Antibody Fv mutations against a bacterial calcium-binding protein

The binder covers a largely acidic surface of loops and strands on a bacterial calcium-binding protein, with exposed tyrosines, a short stretch of helix and a basic patch. All structures and effects on binding described here come from computation, not from experiment.

Target sequence: MQAVLVDVEPDDEIAAFETWSEHLKKVLSFPFNAKVAEFQETGPLRTDEQVTLEGITSVEDLYGILVKVKHERRGYDFPLCDLEATDSKSPNYGFLRNYVVWFANR

Starting Fv: VH: EVQLQQSGAELVRAGSSVKMSCKASGYTSTRYYINWVKQRPGQGLEWIGYIDLDRGRTKYNEKFKGKTTLTVDKSSSTAYMQLRSLTSEDSAVYFCARGMAPVPTGGLDYWGQGTTLTVSS VL: DIQMTQTTSSLSASLGDRVTISCRASQDIDDKLNWYQQKPDGTVSLLIYYSDELYSGVPSRFSGSGSGTDYSLTISNLEQEDIATYFCQQSESSPATFGGGTKLEIK

Co-folded model of the target and the binder:
Amino acid sequence: MQAVLVDVEPDDEIAAFETWSEHLKKVLSFPFNAKVAEFQETGPLRTDEQVTLEGITSVEDLYGILVKVKHERRGYDFPLCDLEATDSKSPNYGFLRNYVVWFANR
Amino acid sequence: EVQLQQSGAELVRAGSSVKMSCKASGYTSTRYYINWVKQRPGQGLEWIGYIDLDRGRTKYNEKFKGKTTLTVDKSSSTAYMQLRSLTSEDSAVYFCARGMAPVPTGGLDYWGQGTTLTVSS
Amino acid sequence: DIQMTQTTSSLSASLGDRVTISCRASQDIDDKLNWYQQKPDGTVSLLIYYSDELYSGVPSRFSGSGSGTDYSLTISNLEQEDIATYFCQQSESSPATFGGGTKLEIK
């Protein structure tokens, strides 16, 4: 986690998100299966719903890294911090988990 | 049960400034953007910008950057919009509206009642 | 900026009719198209998001369709409370932009 942000000022959240995005683009293998792991007040996806992560689309201030997810043939932009990979033995699981933990403690 | 309560109508002179408020209630988290939207009488809607209730980060429509300042009082869950150097073009109804969370492209799901601003010469 | 065009500014229909309101984007907006209703008293409500997703509590006689640059809102079985102005809005690119609105009247 700290190694990802070596040259980023601690209080520059956008630079941190962009640095995380560049890192995860290199280490995640898309596409992969995930589930919605956080409570969803609104929108088309609910907790525990299965999705396919197809790639990183952007970063933004409040929700961090956004990804394209596919559910029942429909694509959505969705916060990566609300997702968990379903295959705990995949390298994707650990890389995604590290981002989610960092995001929760930022 | 989410509610956005806006401050009352304003009548102000050209050249002055005004600050209006939008109080959010019924929330269990601060994972929302509060958006501001301008509507001139009989006209369409223009997006001004947004601010988040947690850290007060803003994004502005470039058209409004020199006109508007968005701020937040986190302790009261109240967003503010200040308009400066008022002209008759600023006479409008101004809405605050919540962005759907956590689906940032899902639109504005709760709207305040609007604040009418009349700028007199 | 992405321009949103509603070529029909006003529309009259009878109770029970099926009406369709069109919205066109100046470029592909990847289904990130929302529909709002503004009642005569000024109240604004979200109807449809992501081009065809019905917002919670909105009557099923409202539906959305379209893709790319061309989108539509359909109201089936028109009711008196549907007197309003309808706006489309894209959320693909900042700044978010709205169509000019279509005012619906019941004759």

Binder residues carry H: for the heavy chain or L: for the light chain, and residues without a prefix belong to the target. Numbering is sequential along each chain.

At the start, CDR-H1 and CDR-H2 meet Glu13, Glu41, Asp82 and the stretch from Glu60 to Tyr63. CDR-H3 lies against Thr42 and Tyr63, while acidic light-chain residues pair with Lys68 and Arg74. Each candidate is built on the running best, and its mutations carry forward only if it takes that place.

1. H:A101I may leave the binder about as potent as the running best, here the starting design, which stays. In CDR-H3, isoleucine keeps alanine's contact with Tyr63 and reaches Pro79, but the backbone hydrogen bond to Thr42 goes, as does the L:Asp30 salt bridge to Lys68. Gains and losses appear to cancel.

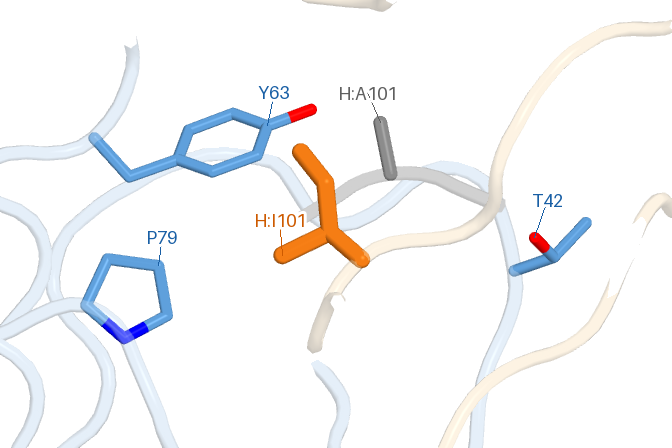
H:A101I beside Thr42, Tyr63 and Pro79, with the old side chain gray, the new one orange and target residues blue. Dashes in these pictures mark polar contacts in a single prediction; the text goes by what most predictions agree on, which may be fewer bonds.

2. The predicted effect of H:R57N + H:P102L is reduced binding. Asparagine in CDR-H2 gives up arginine's salt bridge to Glu13. Leucine in CDR-H3 meets Pro44 and Phe78 instead of Gln40, Tyr63 and Pro79, and neighboring H:Ala101 loses its bond to Thr42. Either mutation could be responsible.

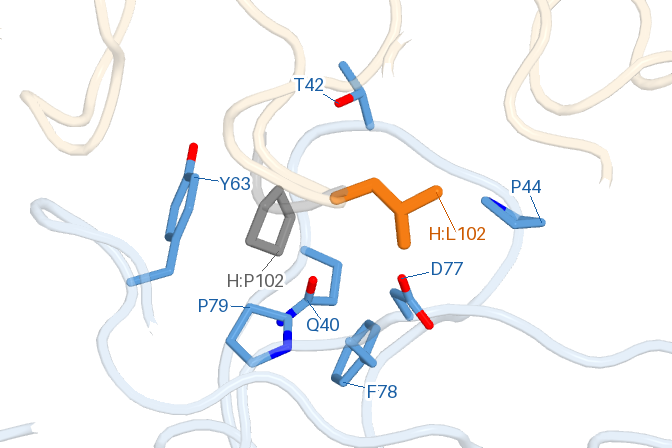
H:P102L among Gln40, Pro44, Tyr63, Phe78 and Pro79.

3. For H:Y32H + H:V103F, predicted binding improves, and this becomes the running best. Histidine in CDR-H1 preserves tyrosine's hydrogen bond to Glu41. Where valine in CDR-H3 only grazes the target, phenylalanine rests on Gly43, Pro44 and Tyr76, and H:Ala101 gains a main-chain bond to the Thr42 backbone. The ring plausibly covers unused surface, although its effect is not isolated.

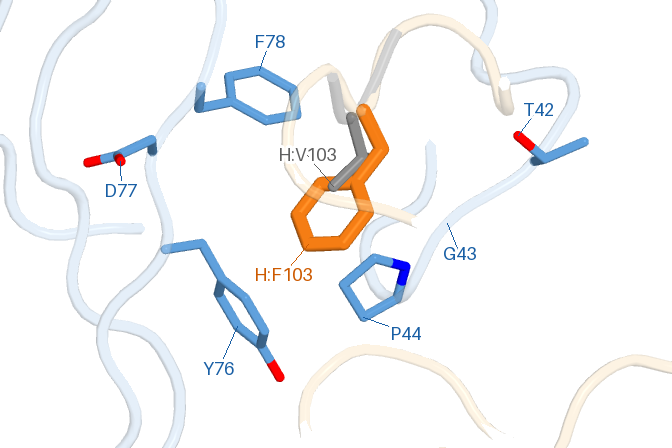
H:V103F with Gly43, Pro44 and Tyr76.

4. The modeled complex suggests that L:S94Y tightens binding, so it is carried forward. Serine in CDR-L3 has no lasting contact, whereas the longer tyrosine reaches Glu60 with a hydrogen bond. H:Tyr33 and H:Tyr50 also gain bonds to Asp61, so part of the benefit may be indirect.

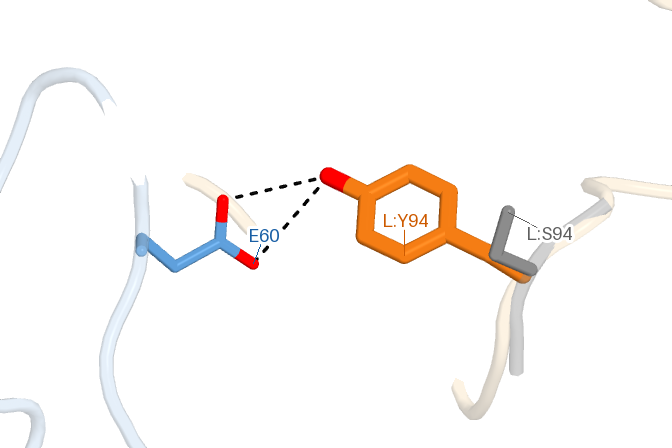
L:S94Y beside Glu60.

5. The H:R31F + H:Y50F variant is predicted to bind far more weakly than the running best. Phenylalanine can supply neither the charge that H:Arg31 in CDR-H1 offers Asp82 nor the hydroxyl that H:Tyr50 in CDR-H2 offers Asp61. The binder cannot be placed reliably on the target, so this explanation rests on the old contacts alone.

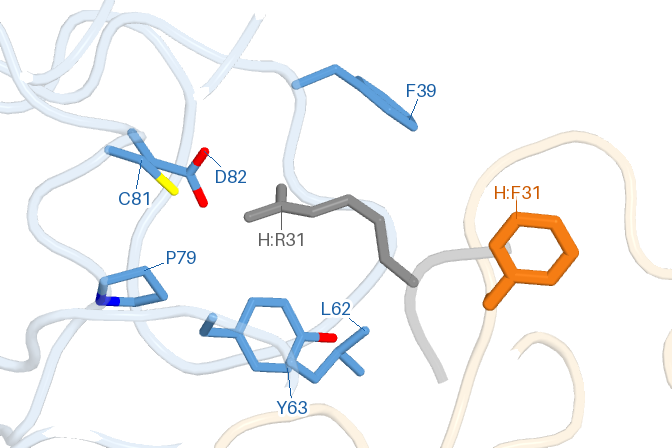
H:R31F with Phe39, Leu62, Tyr63 and Asp82.

6. H:D52N + L:E53H is expected to strengthen the interaction, and both mutations join the running best. In CDR-H2, aspartate lies against Leu62, while neutral asparagine hydrogen-bonds to Asp61, and H:Arg57 gains a salt bridge there. In CDR-L2, histidine gives up glutamate's salt bridge to Arg74 but keeps the bond to Tyr76 and settles against that ring and Pro44. Shedding negative charge may suit this acidic surface, though the two contributions cannot be separated.

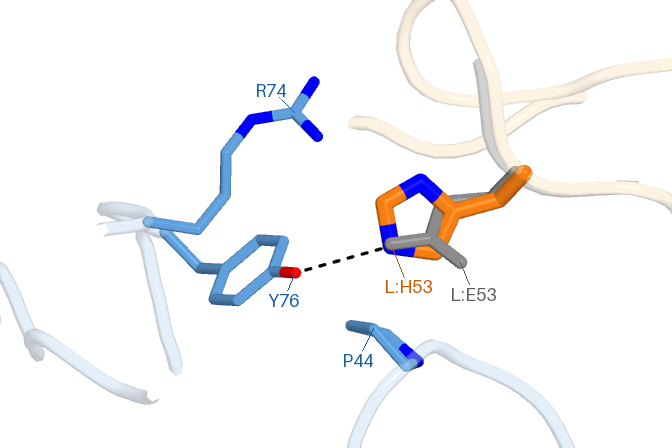
L:E53H with Pro44, Arg74 and Tyr76.

7. H:Y27N + H:R55N is predicted to render the binder less potent. H:Tyr27 in CDR-H1 only brushes Glu41, and its replacement has no stable contact. In CDR-H2, asparagine trades arginine's salt bridge to Glu13 for a hydrogen bond to Asp61. That may be a poor exchange, even though it removes a positive charge near Arg106.

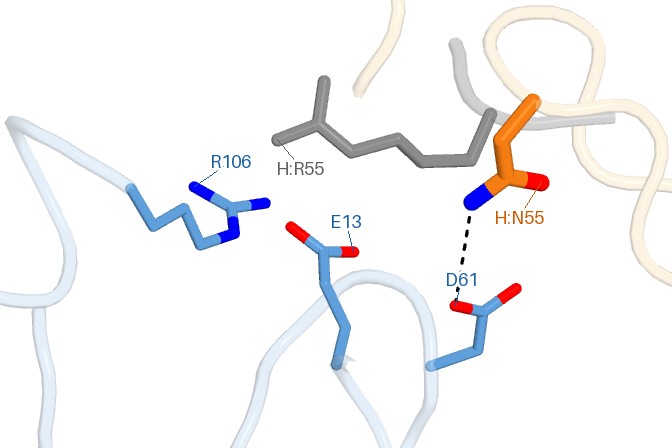
H:R55N with Glu13, Asp61 and Arg106.

8. The computed effect of H:M100S + H:A101S is reduced target engagement. Both CDR-H3 serines still touch Thr42, but the backbone-to-backbone bond made by H:Ala101 disappears. H:Pro102 leaves Gln40 and H:Phe103 leaves Gly43, suggesting that the loop shifts and its new contacts do not compensate.

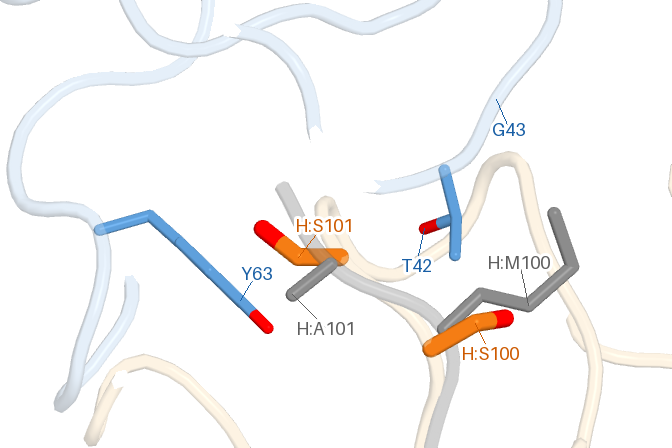
H:M100S + H:A101S with Thr42, Gly43 and Tyr63.

9. With H:P104L, predicted binding deteriorates. Proline in CDR-H3 sits against Tyr63 and Leu66, while leucine keeps Tyr63 but exchanges Leu66 for charged Glu60. The poorer hydrophobic match, or the loss of proline's rigidity, may account for the decline.

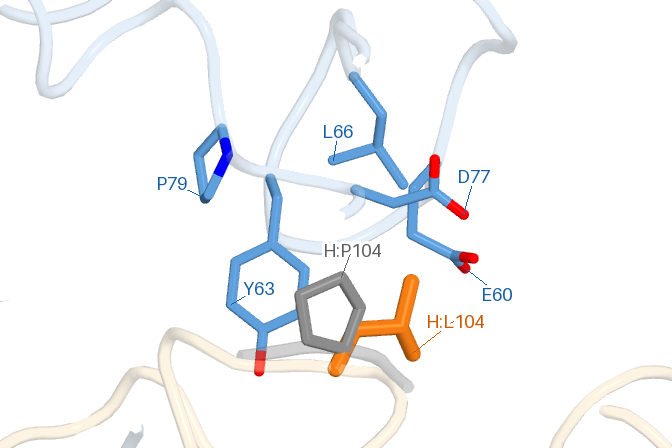
H:P104L with Glu60, Tyr63 and Leu66.

10. The model suggests that H:R57N + H:P104G loosens binding greatly. Asparagine still touches Asp61 but lacks arginine's salt bridges to it and Glu13. Glycine abandons Tyr63 and Leu66, and H:Ala101 loses its hydrogen bonding to Thr42. Lost charge pairing and a floppier CDR-H3 probably both contribute.

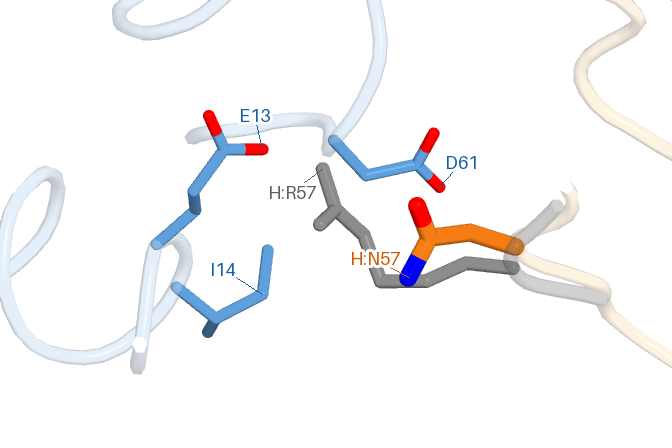
H:R57N with Glu13, Ile14 and Asp61.

11. The H:A101P + H:D109T variant has far weaker predicted binding than the running best. Proline touches Tyr63 but loses alanine's backbone bonds to Thr42, consistent with its lack of an amide hydrogen. H:Asp109, at the base of CDR-H3, hardly meets the target, so any effect of threonine there is probably indirect.

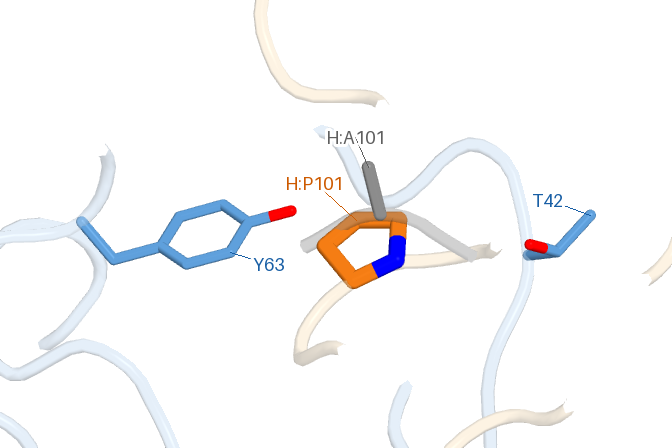
H:A101P with Thr42 and Tyr63.

12. H:H32S + H:P104L is expected to weaken the interaction sharply. Serine loses histidine's hydrogen bond to Glu41, leucine moves off Leu66 toward Phe78 and Pro79, and H:Tyr33 loses its bonds to Glu60 and Leu62. Since H:P104L alone costs less, the serine likely adds to the damage.

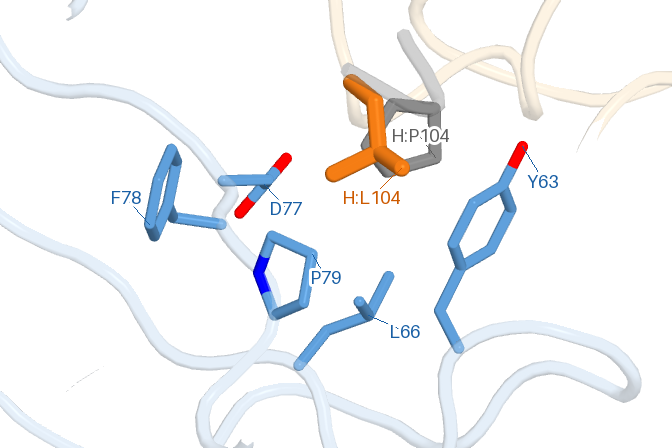
H:P104L with Tyr63, Leu66, Phe78 and Pro79.

13. H:D54M + H:D109Y is predicted to make the binder far less potent. Neither aspartate has much contact, whereas methionine in CDR-H2 reaches Leu62 and tyrosine reaches Glu41 and Thr42. However, H:Arg57 and H:Ala101 lose their bonds to the backbones of Asp61 and Thr42, respectively. The extra bulk may displace more valuable interactions.

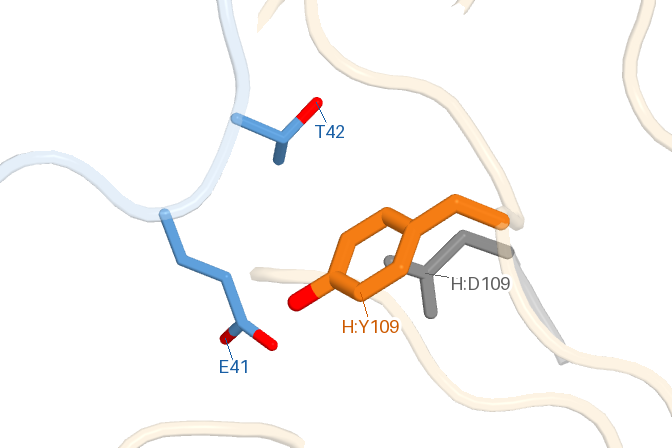
H:D109Y with Glu41 and Thr42.

14. The modeled effect of H:R31V + H:R55K is greatly reduced binding. Lysine preserves the salt bridge to Glu13, but valine keeps none of arginine's hold on Tyr63 and Asp82. Glu41 also loses its bonds with H:His32 and H:Arg98. As in candidate 5, the loss of H:Arg31 is a likely cause, though it is never tested alone.

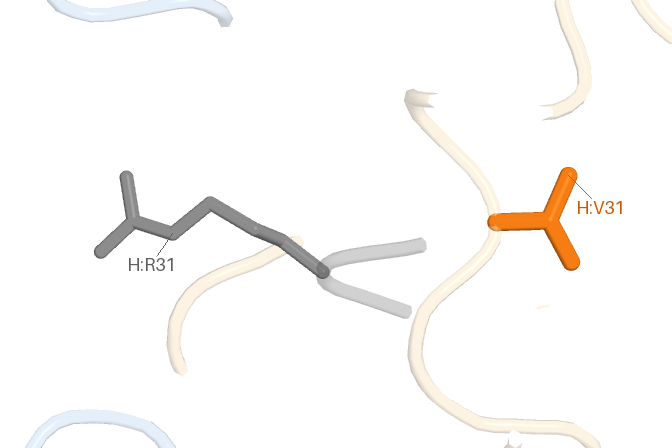
H:R31V, with the old binder laid onto the new pose and no target residue near enough to draw.

15. For H:P104Y + L:Y49E, computed binding deteriorates severely. The new tyrosine keeps Tyr63 but meets Phe78 and Pro79 instead of Leu66. Glutamate in the light-chain framework loses the ring contact and hydrogen bond with Gly43. H:Tyr33 also lets go of Glu60, which suggests a wider disturbance.

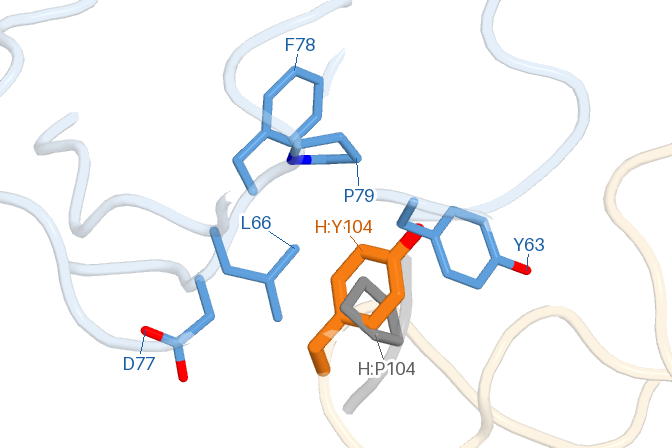
H:P104Y with Tyr63, Leu66, Phe78 and Pro79.

16. The modeled complex indicates that H:M100T loosens binding. Methionine lies against Thr42, while the shorter, branched threonine only skims Tyr63. H:Ala101 loses its bond to the Thr42 backbone and H:His32 its bond to Glu41. As in candidate 8, methionine seems to help seat CDR-H3 against this target loop.

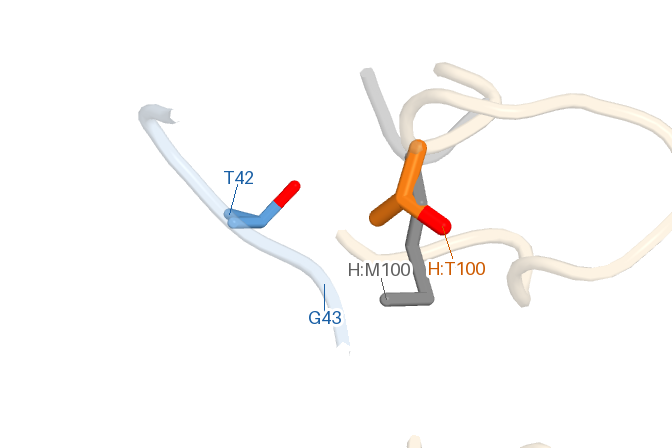
H:M100T with Thr42 and Gly43.

17. The L:Y49F + L:Y50F variant has predicted binding on par with the running best, and is not adopted. These framework and CDR-L2 rings stay against Gly43, Arg74 and Tyr76, while hydrogen bonds to the backbones of Gly43 and Gly75 vanish. The rings appear to matter more than their hydroxyls.

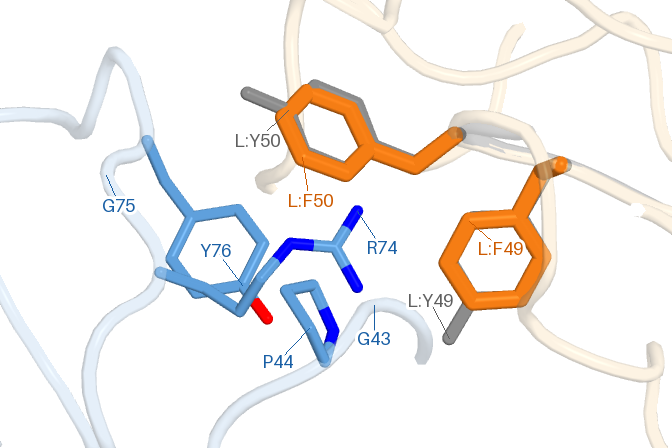
L:Y49F + L:Y50F with Gly43, Pro44, Arg74, Gly75 and Tyr76.

18. H:P102E + H:F103L is expected to weaken the interaction greatly. Glutamate gains hydrogen bonds to Glu41 and Thr42, but gives up proline's contact with Tyr63 and puts a negative charge beside that of Glu41. Leucine keeps Pro44 but not Gly43 or Tyr76. Repulsion and lost ring packing probably outweigh the new bonds.

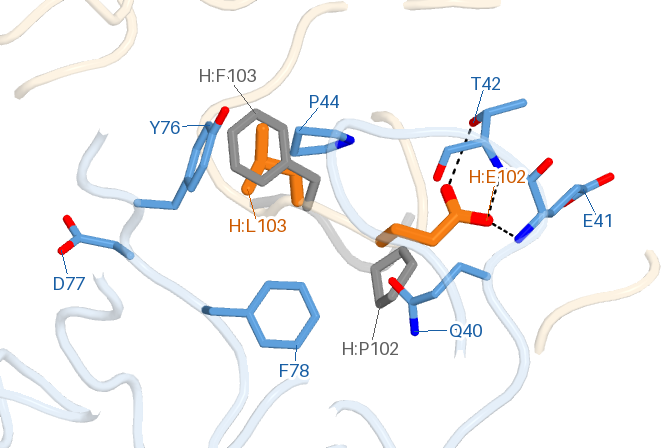
H:P102E + H:F103L with Gln40, Glu41, Thr42, Pro44 and Tyr76.

The best design overall is candidate 6, which carries H:Y32H + H:D52N + H:V103F + L:E53H + L:S94Y. It is predicted to bind far better than the start, and its interface is modeled with confidence.

Final Fv: VH: EVQLQQSGAELVRAGSSVKMSCKASGYTSTRHYINWVKQRPGQGLEWIGYINLDRGRTKYNEKFKGKTTLTVDKSSSTAYMQLRSLTSEDSAVYFCARGMAPFPTGGLDYWGQGTTLTVSS VL: DIQMTQTTSSLSASLGDRVTISCRASQDIDDKLNWYQQKPDGTVSLLIYYSDHLYSGVPSRFSGSGSGTDYSLTISNLEQEDIATYFCQQSESYPATFGGGTKLEIK

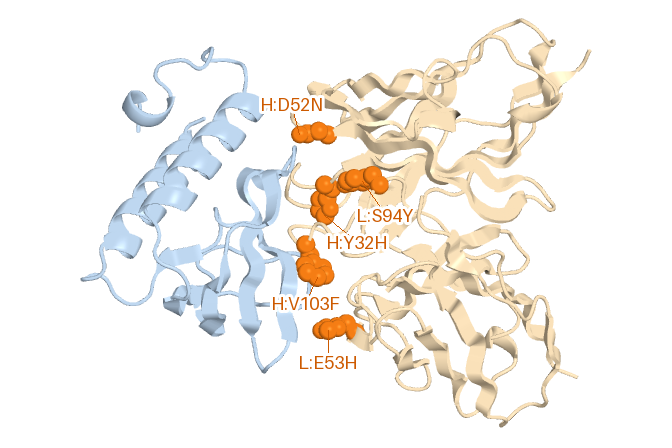
The whole final complex, with the target pale blue, the binder pale orange and side chains that differ from the start as orange spheres.

The predictions favor a CDR-H3 that fits closely against Thr42 and Tyr63. That means a long, unbranched H:Met100, a small H:Ala101 whose backbone can bond to Thr42, and the rigid H:Pro102 and H:Pro104. The patch formed by Gly43, Pro44 and Tyr76 suits rings, supplied by H:Phe103, L:Tyr49, L:Tyr50 and L:His53, and the hydroxyls of those light-chain tyrosines appear dispensable.

Toward the acidic residues, the predictions favor the positive H:Arg31, H:Arg55, H:Arg57 and H:Arg98, along with hydrogen-bonding side chains at H:His32, H:Tyr33 and H:Asn52. L:Tyr94 is also favored, although its bond to Glu60 is not a steady feature of the final model. Light-chain aspartates complement Lys68 and Arg74. Many of these preferences are inferred from paired mutations or from contacts alone.

The predictions argue against removing the CDR-H1 and CDR-H2 arginines, replacing the CDR-H3 prolines, placing an acid beside Glu41, or adding bulk that gains contact at the expense of backbone hydrogen bonds.